This nanobody covers a mixed face of the AMMECR1 domain-containing protein from Bacteria: a helix with acidic residues at one end and a greasy-to-basic stretch further along, next to strands and loops that offer apolar side chains, arginines and exposed backbone. The structures here, and every effect on binding, were computed rather than measured, so whether any of these designs really binds is unknown.

Target sequence: MQGKQEDAYVALARRTVEEYVRTGRQIPVPDDLPEEMYEERAGAFVSIKIKIKPAEVATDGNNYNAQSESSLRLRGCIGTIRAVQSCIAQEIIHNAVSAAVKDPRFEPIVREELDRLVISVDILGDMEPIQSEAQLDVARYGVVVTNGYRRGLLLPNLEGVDTVEEQVAIAKQKAGIGLQEDVQMERFEVVRHS

Starting nanobody sequence: EVQLQASGGGLVQAGGSLRLSCAASGSNIRVFGWAWYRQSPGKERELVAKSVAKLIRLADSVKGRFTISNDAAKNTVDLQMNSLKPEDTAVYYCNALAATIDSVPDGADNVWGQGTQVTVSS

Predicted complex (target, then binder):
């Protein structure tokens, strides 16, 4: 366990969250990152989950003796579909701050939570137009569906999304597009750092 | 934050029925899919039923006996279990695929409820 090092993308996000929560200051881009983080641009999602203590899982009266080992809960997730910043490092830093304190679904992260955070960073590849669902794969590709100004996205490799039909249907619902309405579709790959 | 609360488990005689319910709570949450899984001692967790964007799938072992339904306005899912057999004895877990409504936080993740015991006696 102690022989594993944290992924450089995750480490940058963690460092950013910790500094911002402790001081209110967003870090400048460090000089110790992989070269691609300075040289390339991409959309990025920073996802923050929090470890739930066993007592918190077991307190509702419905969980007798068969508790799930999954004790993680979503704590914040903010990202960009296309690069907005000058490089991947800046994209991660800005989105890490936003995931930590600007996600409207959650209160800002507080200092006492920092050592329970589990962070992942998704780097999005370029969007490719496609002609049919046959060009999708729920494990490999995310999908973007568009009808006019309505646009919805779903990431690949989501537990519980087992078919392309499900993936496209959810993306449509996120965009307010009816399931029977025609859409333009794009696919993209994601590299997850966790 | 998103939390799931499951209820409806218990002890029932073979041939009987139970209705499990699961509710998602949280602000600005939208649930796109629901699933029920179960796990018996010594076995891996298995899918029982799922409802994702109105697409329904049931495990072969429960077809004709179980029905999944959801209420989007209440953010709830139910599993109606009829003609229960001792083999249905397990801890049942609900799962929701949830995301925000707006486009900025496009992440989605599975949220798990606590398990609820169903015991079917012969």
């Amino acid at each position: 366990m102690q022989g594993k090092q944290e992924d450089a993308y995750v480490a940058l996000a963690r460092r950013t969250v910790e500094e911002y929560v402790r001081t209110g200051r967003q870090i400048p881009v460090p000089d110790d990152l992989p070269e691609e983080m300075y040289e390339e641009r991409a959309g990025a999602f920073v996802s923050i989950k929090i470890k739930i203590k066993p007592a918190e899982v077991a307190t509702d009266g419905n969980n007798y003796n068969a508790q799930s080992e999954s004790s993680l809960r979503l704590r914040g997730c903010i990202g960009t579909i296309r690069a907005v910043q000058s490089c991947i490092a800046q994209e991660i830093i800005h989105n890490a701050v936003s995931a930590a304190v600007k996600d409207p679904r959650f209160e800002p992260i507080v200092r006492e939570e920092l050592d329970r955070l589990v962070i992942s960073v998704d780097i999005l590849g370029d969007m490719e137009p496609i002609q049919s669902e046959a060009q999708l794969d729920v494990a490999r590709y995310g999908v973007v569906v568009t009808n006019g100004y309505r646009r919805g996205l779903l990431l690949p490799n989501l537990e519980g999304v087992d078919t392309v039909e499900e993936q496209v249907a959810i993306a449509k619902q996120k965009a307010g597009i009816g399931l029977q309405e025609d859409v333009q579709m794009e696919r993209f790959e994601v590299v997850r750092h966790s | 934050e998103v939390q799931l609360q499951a209820s409806g488990g218990g002890l029932v005689q073979a041939g009987g029925s139970l209705r499990l319910s699961c509710a998602a709570s949280g602000s600005n949450i939208r649930v796109f899919g629901w699933a029920w899984y179960r796990q018996s001692p010594g076995k891996e967790r298995e899918l029982v039923a799922k409802s994702v964007a109105k697409l329904i799938r049931l495990a072969d072992s429960v077809k004709g006996r179980f029905t999944i339904s959801n209420d989007a306005a209440k953010n709830t899912v139910d599993l109606q279990m009829n003609s229960l057999k001792p083999e249905d004895t397990a801890v049942y877990y609900c799962n929701a695929l949830a995301a925000t409504i707006d486009s900025v936080p496009d992440g989605a993740d599975n949220v798990w409820g606590q398990g609820t015991q169903v015991t079917v006696s012969s």

Numbering runs sequentially along each chain, so it won't match the usual antibody schemes.

In the starting model, binder Lys50 and Arg57 formed salt bridges in the target's acidic patch (Asp162 and Glu166 for Lys50, Asp162 for Arg57), while binder Leu55 lay against target Glu165 and Glu166. Binder Phe32 covered target Ile170, Gln173 and Lys174. CDR3, roughly binder residues 97 to 110, lay nearer the strands. Each variant below is compared with the reference, meaning the best design up to that point.

The first variant put asparagine in place of Ser27 and proline in place of Ala53, and the modelled interface deteriorated. Ser27, in CDR1, had no steady target contact, while Ala53, in CDR2, touched target Ala169. Neither new residue was placed reliably. Proline's rigidity may have disturbed the CDR2 loop, but the pair can't be separated. The reference stayed as it was.

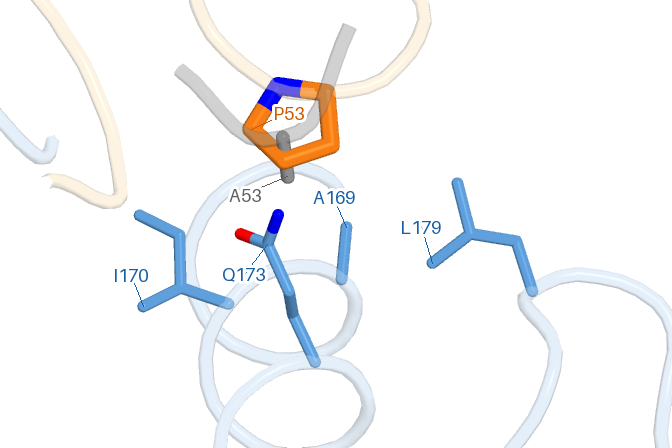
Binder proline (orange) in place of Ala53 (gray), with target Ala169, Ile170, Gln173 and Leu179 in blue. These views use one predicted model apiece and draw its polar contacts as dashes; only those that persist from model to model count as bonds in the text.

Next came alanine in place of Leu55 and leucine in place of Gly107, which left the modelled interface about level. Ala55 lost the contact with target Glu165 and Glu166, probably because it is too short. Leu107, in CDR3, settled against target Phe45 and Leu155, but the binder shifted and Asp109 lost its salt bridge with target Lys49. The reference was kept.

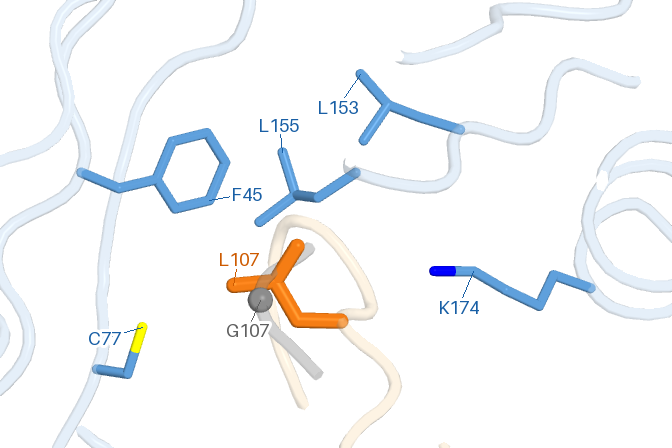
Binder leucine in place of Gly107, near target Phe45, Cys77, Leu153, Leu155 and Lys174.

Another variant carried aspartate in place of Lys50 and methionine in place of Leu55, both in CDR2. Here the modelled interface deteriorated sharply. Lys50 had bridged target Asp162 and Glu166 and hydrogen-bonded to the backbone of Gly160; neither replacement was placed with confidence. Aspartate would probably be repelled by those acids, though methionine's share is unknown. The reference did not change.

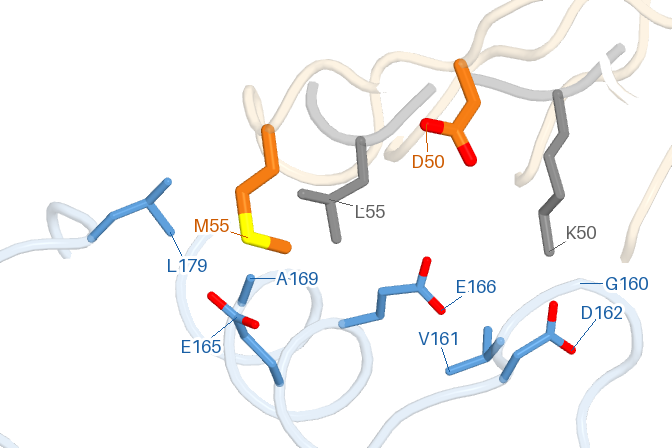
Binder aspartate in place of Lys50 and methionine in place of Leu55, near target Gly160, Val161, Asp162, Glu165, Glu166, Ala169 and Leu179.

With glutamate in place of Leu55 and asparagine in place of Leu97, the modelled interface again deteriorated by a large margin. Leu55 had rested on target Glu165 and Glu166, and Leu97, at the start of CDR3, had only grazed Glu159, Val161 and Ile170. The model was unsure of both new side chains. A glutamate facing two glutamates is a likely source of repulsion, but asparagine may have contributed. The reference stood.

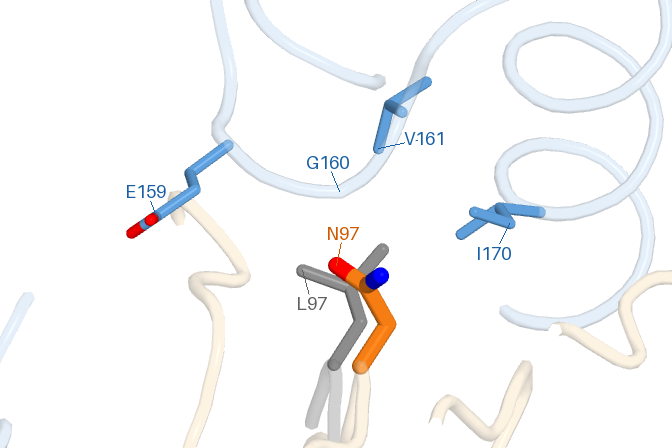
Binder asparagine in place of Leu97, near target Glu159, Gly160, Val161 and Ile170.

The following variant combined glycine in place of Ala53 with isoleucine in place of Ala108, and the modelled interface improved greatly. Ala108, in CDR3, had made only slight contact with target Leu154 and Leu158; Ile108 lay firmly against both and against Ile170. Gly53 gave up the Ala169 contact. The binder shifted, losing the Asp109 salt bridge but bringing Leu97 onto target Gly160 and the backbone of Phe32 into a hydrogen bond with Gln173. A larger apolar side chain plausibly suits this greasy spot, although the glycine's effect was not isolated. Both substitutions entered the reference.

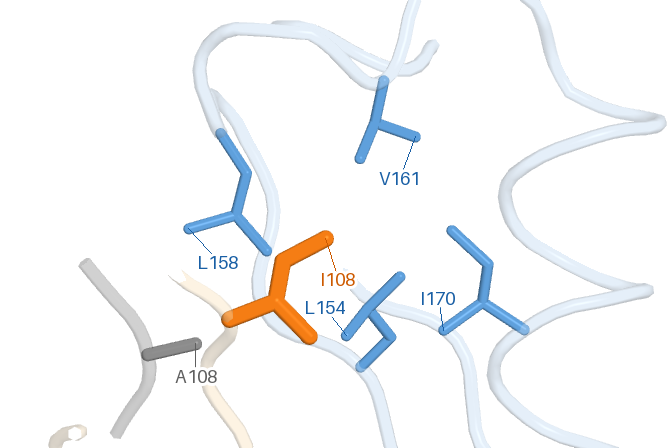
Binder isoleucine in place of Ala108, near target Leu154, Leu158, Val161 and Ile170.

On that new reference, isoleucine in place of Leu97 and serine in place of Gly107 left the modelled interface essentially unchanged. Ile97 kept the contact with target Gly160 and added Ile170, as might be expected of a similarly sized apolar residue. Ser107 gained contacts with target Cys77 and Arg105, while Val104 lost its hold on Leu74 and Cys77. Neither substitution was adopted.

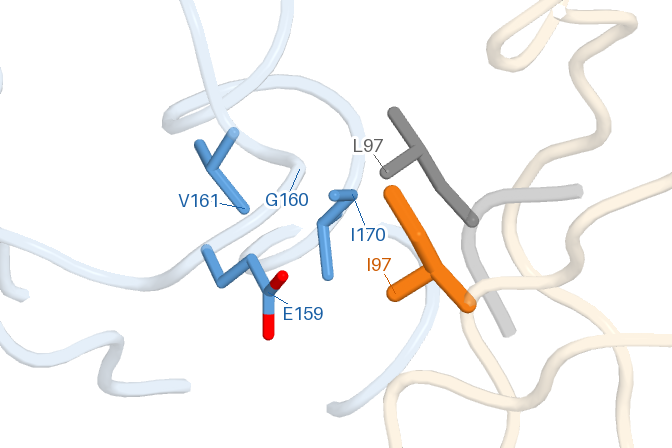
Binder isoleucine in place of Leu97, near target Glu159, Gly160, Val161 and Ile170.

Lysine in place of Arg30 and threonine in place of Leu97 made the modelled interface deteriorate severely. The side chain of Arg30, in CDR1, had hydrogen-bonded to the backbone of target Gln173; Lys30 held nothing steadily. Thr97 only skimmed Gly160 and Ile170, perhaps because it is smaller and more polar than leucine. The two effects can't be divided, and the reference remained.

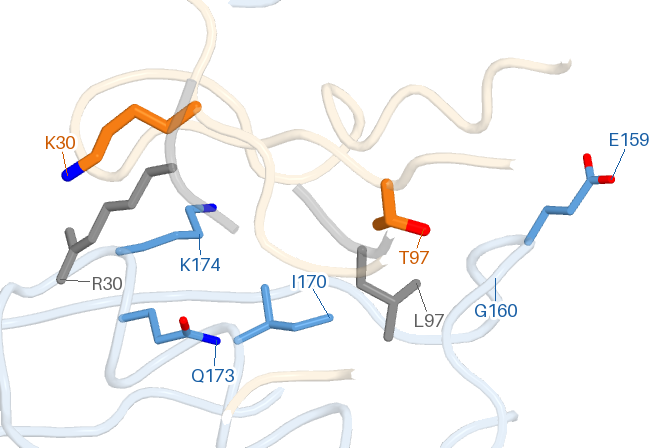
Binder threonine in place of Leu97 and lysine in place of Arg30, near target Glu159, Gly160, Ile170, Gln173 and Lys174.

Tyrosine in place of Phe32 and aspartate in place of Ser103 were then tried together; the modelled interface barely moved. Tyr32 kept every contact with target Ile170, Gln173 and Lys174, presumably because its bulk is similar. Asp103 lost the backbone hydrogen bond that Ser103 had made to target Arg105. The reference was retained.

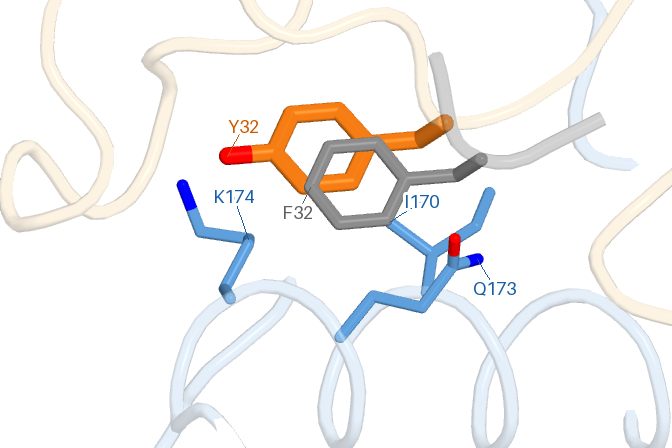
Binder tyrosine in place of Phe32, near target Ile170, Gln173 and Lys174.

The variant with aspartate in place of Phe32 and serine in place of Asp106 saw its modelled interface deteriorate drastically. Phe32 had covered target Ile170, Gln173 and Lys174, and Asp106, in CDR3, had touched Leu153 and made backbone hydrogen bonds to Leu155 and Lys174. Neither replacement was placed reliably. A small charged residue is probably a poor partner for Ile170, but Ser106 could also be to blame. Nothing was carried forward.

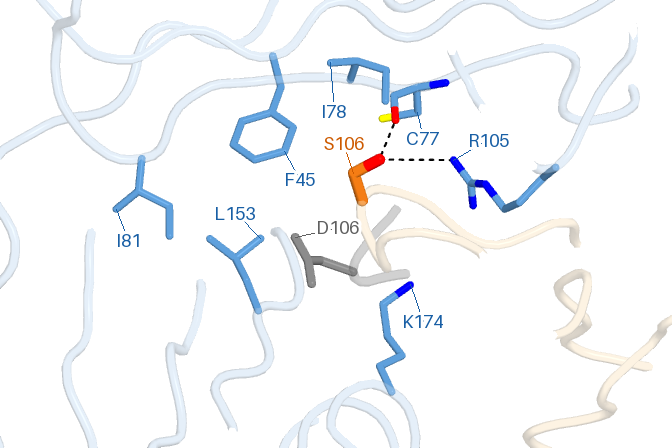
Binder serine in place of Asp106, near target Phe45, Cys77, Ile78, Ile81, Arg105, Leu153 and Lys174.

For isoleucine in place of Pro105 and threonine in place of Gly107, the modelled interface came out about even. Ile105 moved from target Cys77 to Arg105, while Thr107 touched Cys77 and hydrogen-bonded to Arg105. Val104 let go of Leu74 and Cys77, so gains and losses may have offset each other. The reference held.

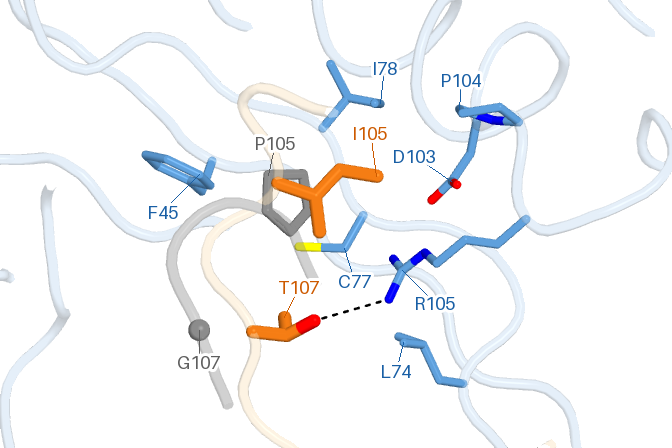
Binder isoleucine in place of Pro105 and threonine in place of Gly107, near target Phe45, Leu74, Cys77, Ile78, Asp103, Pro104 and Arg105.

Phenylalanine in place of Arg30, paired with proline in place of Arg57, caused the modelled interface to deteriorate. Phe30 lost the hydrogen bond to the backbone of target Gln173, and Pro57 lost the salt bridges that Arg57 had made with Asp162 and Glu166. Uncharged proline can't replace those, which probably hurt, though Phe30 may have too. The reference was unaltered.

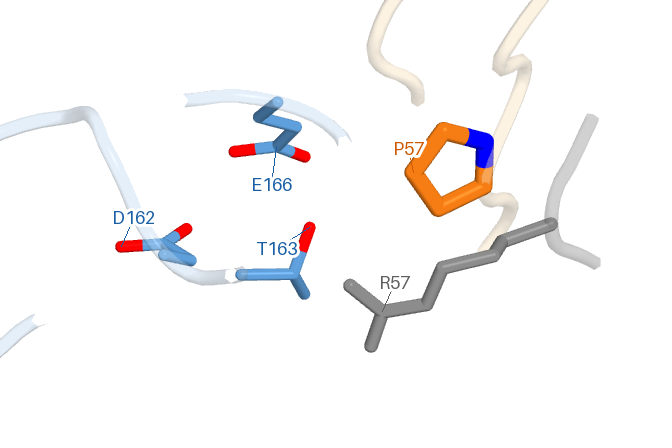
Binder proline in place of Arg57, near target Asp162, Thr163 and Glu166.

Glycine in place of Phe32 and isoleucine in place of Leu55 also saw the modelled interface deteriorate. Ile55 still sat against target Glu165 and Glu166, but Gly32 only brushed Ile170 and Gln173. Having no side chain, glycine left little to cover that patch, which is the likelier cause. Neither change was kept.

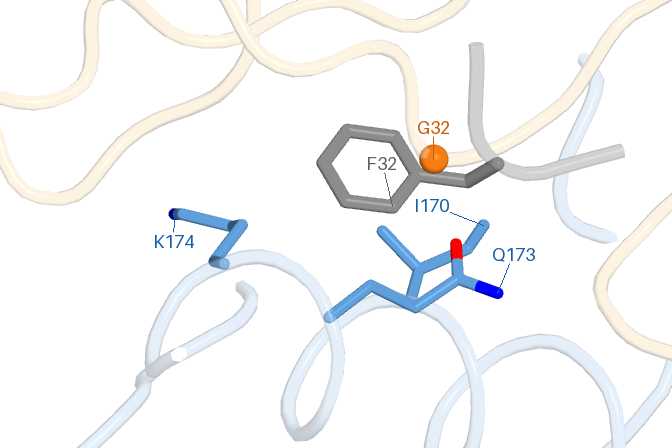
Binder glycine in place of Phe32, near target Ile170, Gln173 and Lys174.

When leucine in place of Phe32 was combined with aspartate in place of Gly107, the modelled interface hardly changed. Leu32 preserved all of Phe32's contacts, so an aromatic ring seems unnecessary there. Asp107 gained target Cys77, but Val104 lost Leu74. The reference carried on.

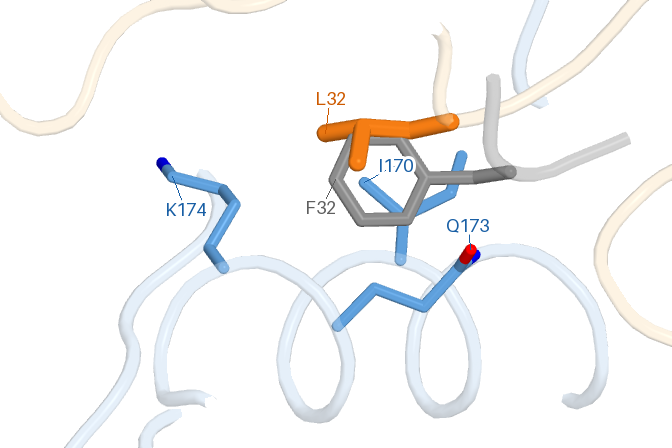
Binder leucine in place of Phe32, near target Ile170, Gln173 and Lys174.

Leucine in place of Gly107 and glutamate in place of Ile108 gave a modelled interface that deteriorated. Glu108 formed a salt bridge with target Lys174 but left Leu158 and Ile170, and Leu107 reached Phe45 and Cys77. The new charge pair apparently did not repay the lost apolar contact. Ile108 stayed in the reference.

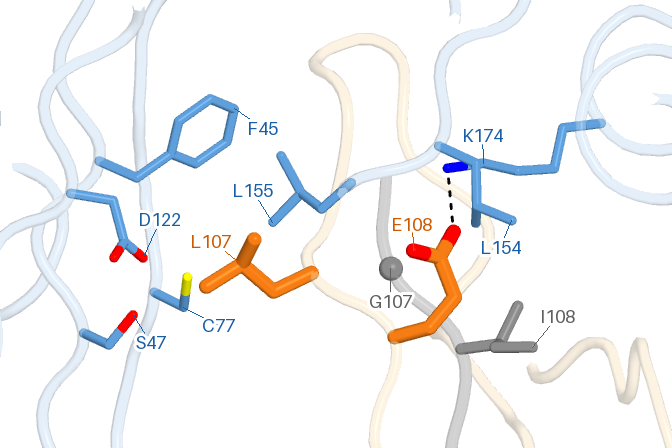
Binder glutamate in place of Ile108 and leucine in place of Gly107, near target Phe45, Ser47, Cys77, Asp122, Leu154, Leu155 and Lys174.

Glycine in place of Leu97 and serine in place of Gly107 sent the modelled interface sharply downhill. Gly97 lost target Gly160. The same Ser107 had been neutral beside Ile97, so the difference between the two variants comes from position 97, where glycine presumably lacks the needed apolar bulk. The reference was untouched.

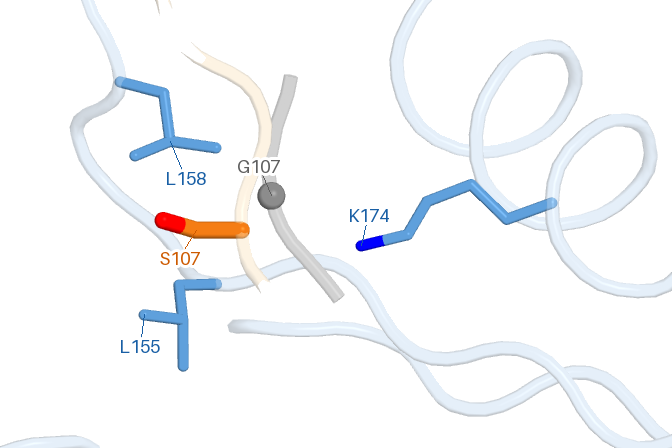
Binder serine in place of Gly107, near target Leu155, Leu158 and Lys174.

With leucine in place of Phe32 and phenylalanine in place of Pro105, the modelled interface improved. Leu32 again kept its contacts. Phe105 exchanged a touch on target Cys77 for a backbone hydrogen bond with Gly79, and Asp106 gained a salt bridge with Arg105, a natural pairing of opposite charges. Leu97 lost Gly160, and the contacts don't show what the phenylalanine ring itself added. Both substitutions joined the reference.

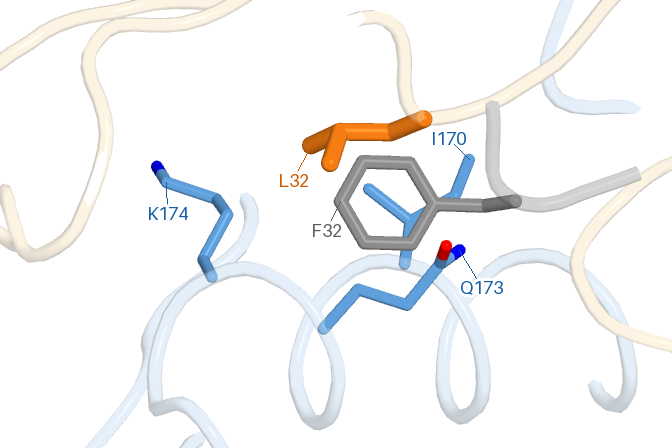
Binder leucine in place of Phe32, near target Ile170, Gln173 and Lys174.

Glycine in place of Ala99 and alanine in place of Thr100 followed, and the modelled interface improved again. Gly99 still only grazed target Arg105, whereas Ala100 settled against Pro104 and Arg105, perhaps because a small apolar side chain suits the proline. Binder Tyr93 also reached target Tyr64. The two substitutions were not separated, and both were kept.

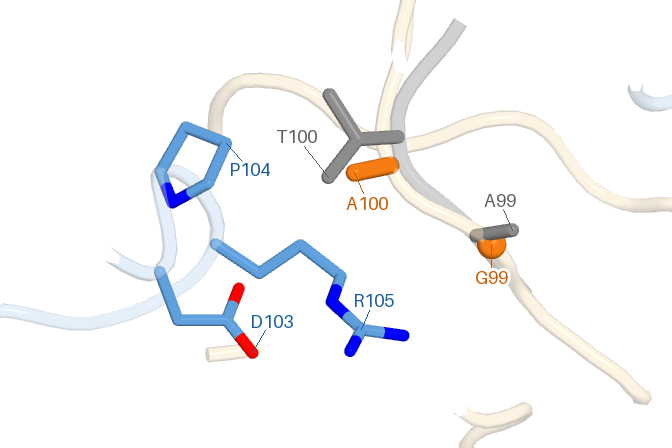
Binder alanine in place of Thr100 and glycine in place of Ala99, near target Asp103, Pro104 and Arg105.

That last variant was the best overall, with a modelled interface far better than the starting one. It carries Leu32, Gly53, Gly99, Ala100, Phe105 and Ile108.

Final nanobody sequence: EVQLQASGGGLVQAGGSLRLSCAASGSNIRVLGWAWYRQSPGKERELVAKSVGKLIRLADSVKGRFTISNDAAKNTVDLQMNSLKPEDTAVYYCNALAGAIDSVFDGIDNVWGQGTQVTVSS

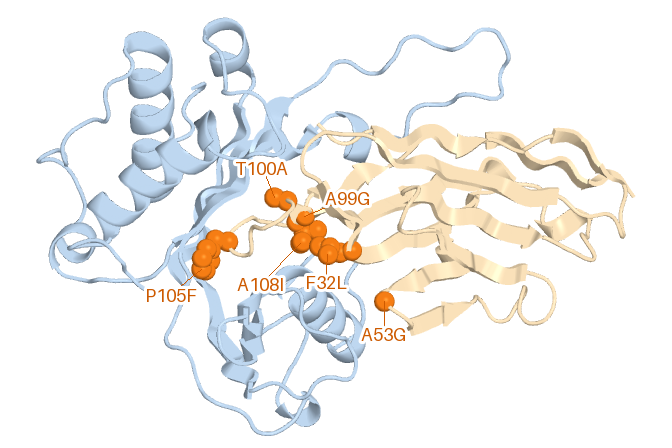
The whole final complex, with the target in pale blue, the binder in pale orange, and the side chains that differ from the start as orange spheres.

So what does this target want from a binder? The predictions favor positive charge at binder positions 50 and 57, facing target Asp162 and Glu166; acidic or uncharged replacements there came only in losing pairs. They favor arginine at 30, though both of its replacements were tested alongside another change. At 32, a sizeable side chain is favored over target Ile170, Gln173 and Lys174: phenylalanine, tyrosine and leucine all kept the contacts, while glycine and aspartate appeared in variants that lost ground.

Position 97 favors leucine or isoleucine, with the clearest evidence against glycine. Position 108 favors apolar isoleucine near target Leu154, and glutamate looks like a poor trade. Leucine at 55 is a sensible default, since alanine was tolerated only alongside another change, and glutamate is best avoided beside target Glu165 and Glu166. Aspartate at 106 is worth keeping for its modelled salt bridge with Arg105. Position 107 tolerated several side chains without clear benefit, so glycine can stay. The gains from Gly53, Phe105, Gly99 and Ala100 came in pairs, so their individual value remains open.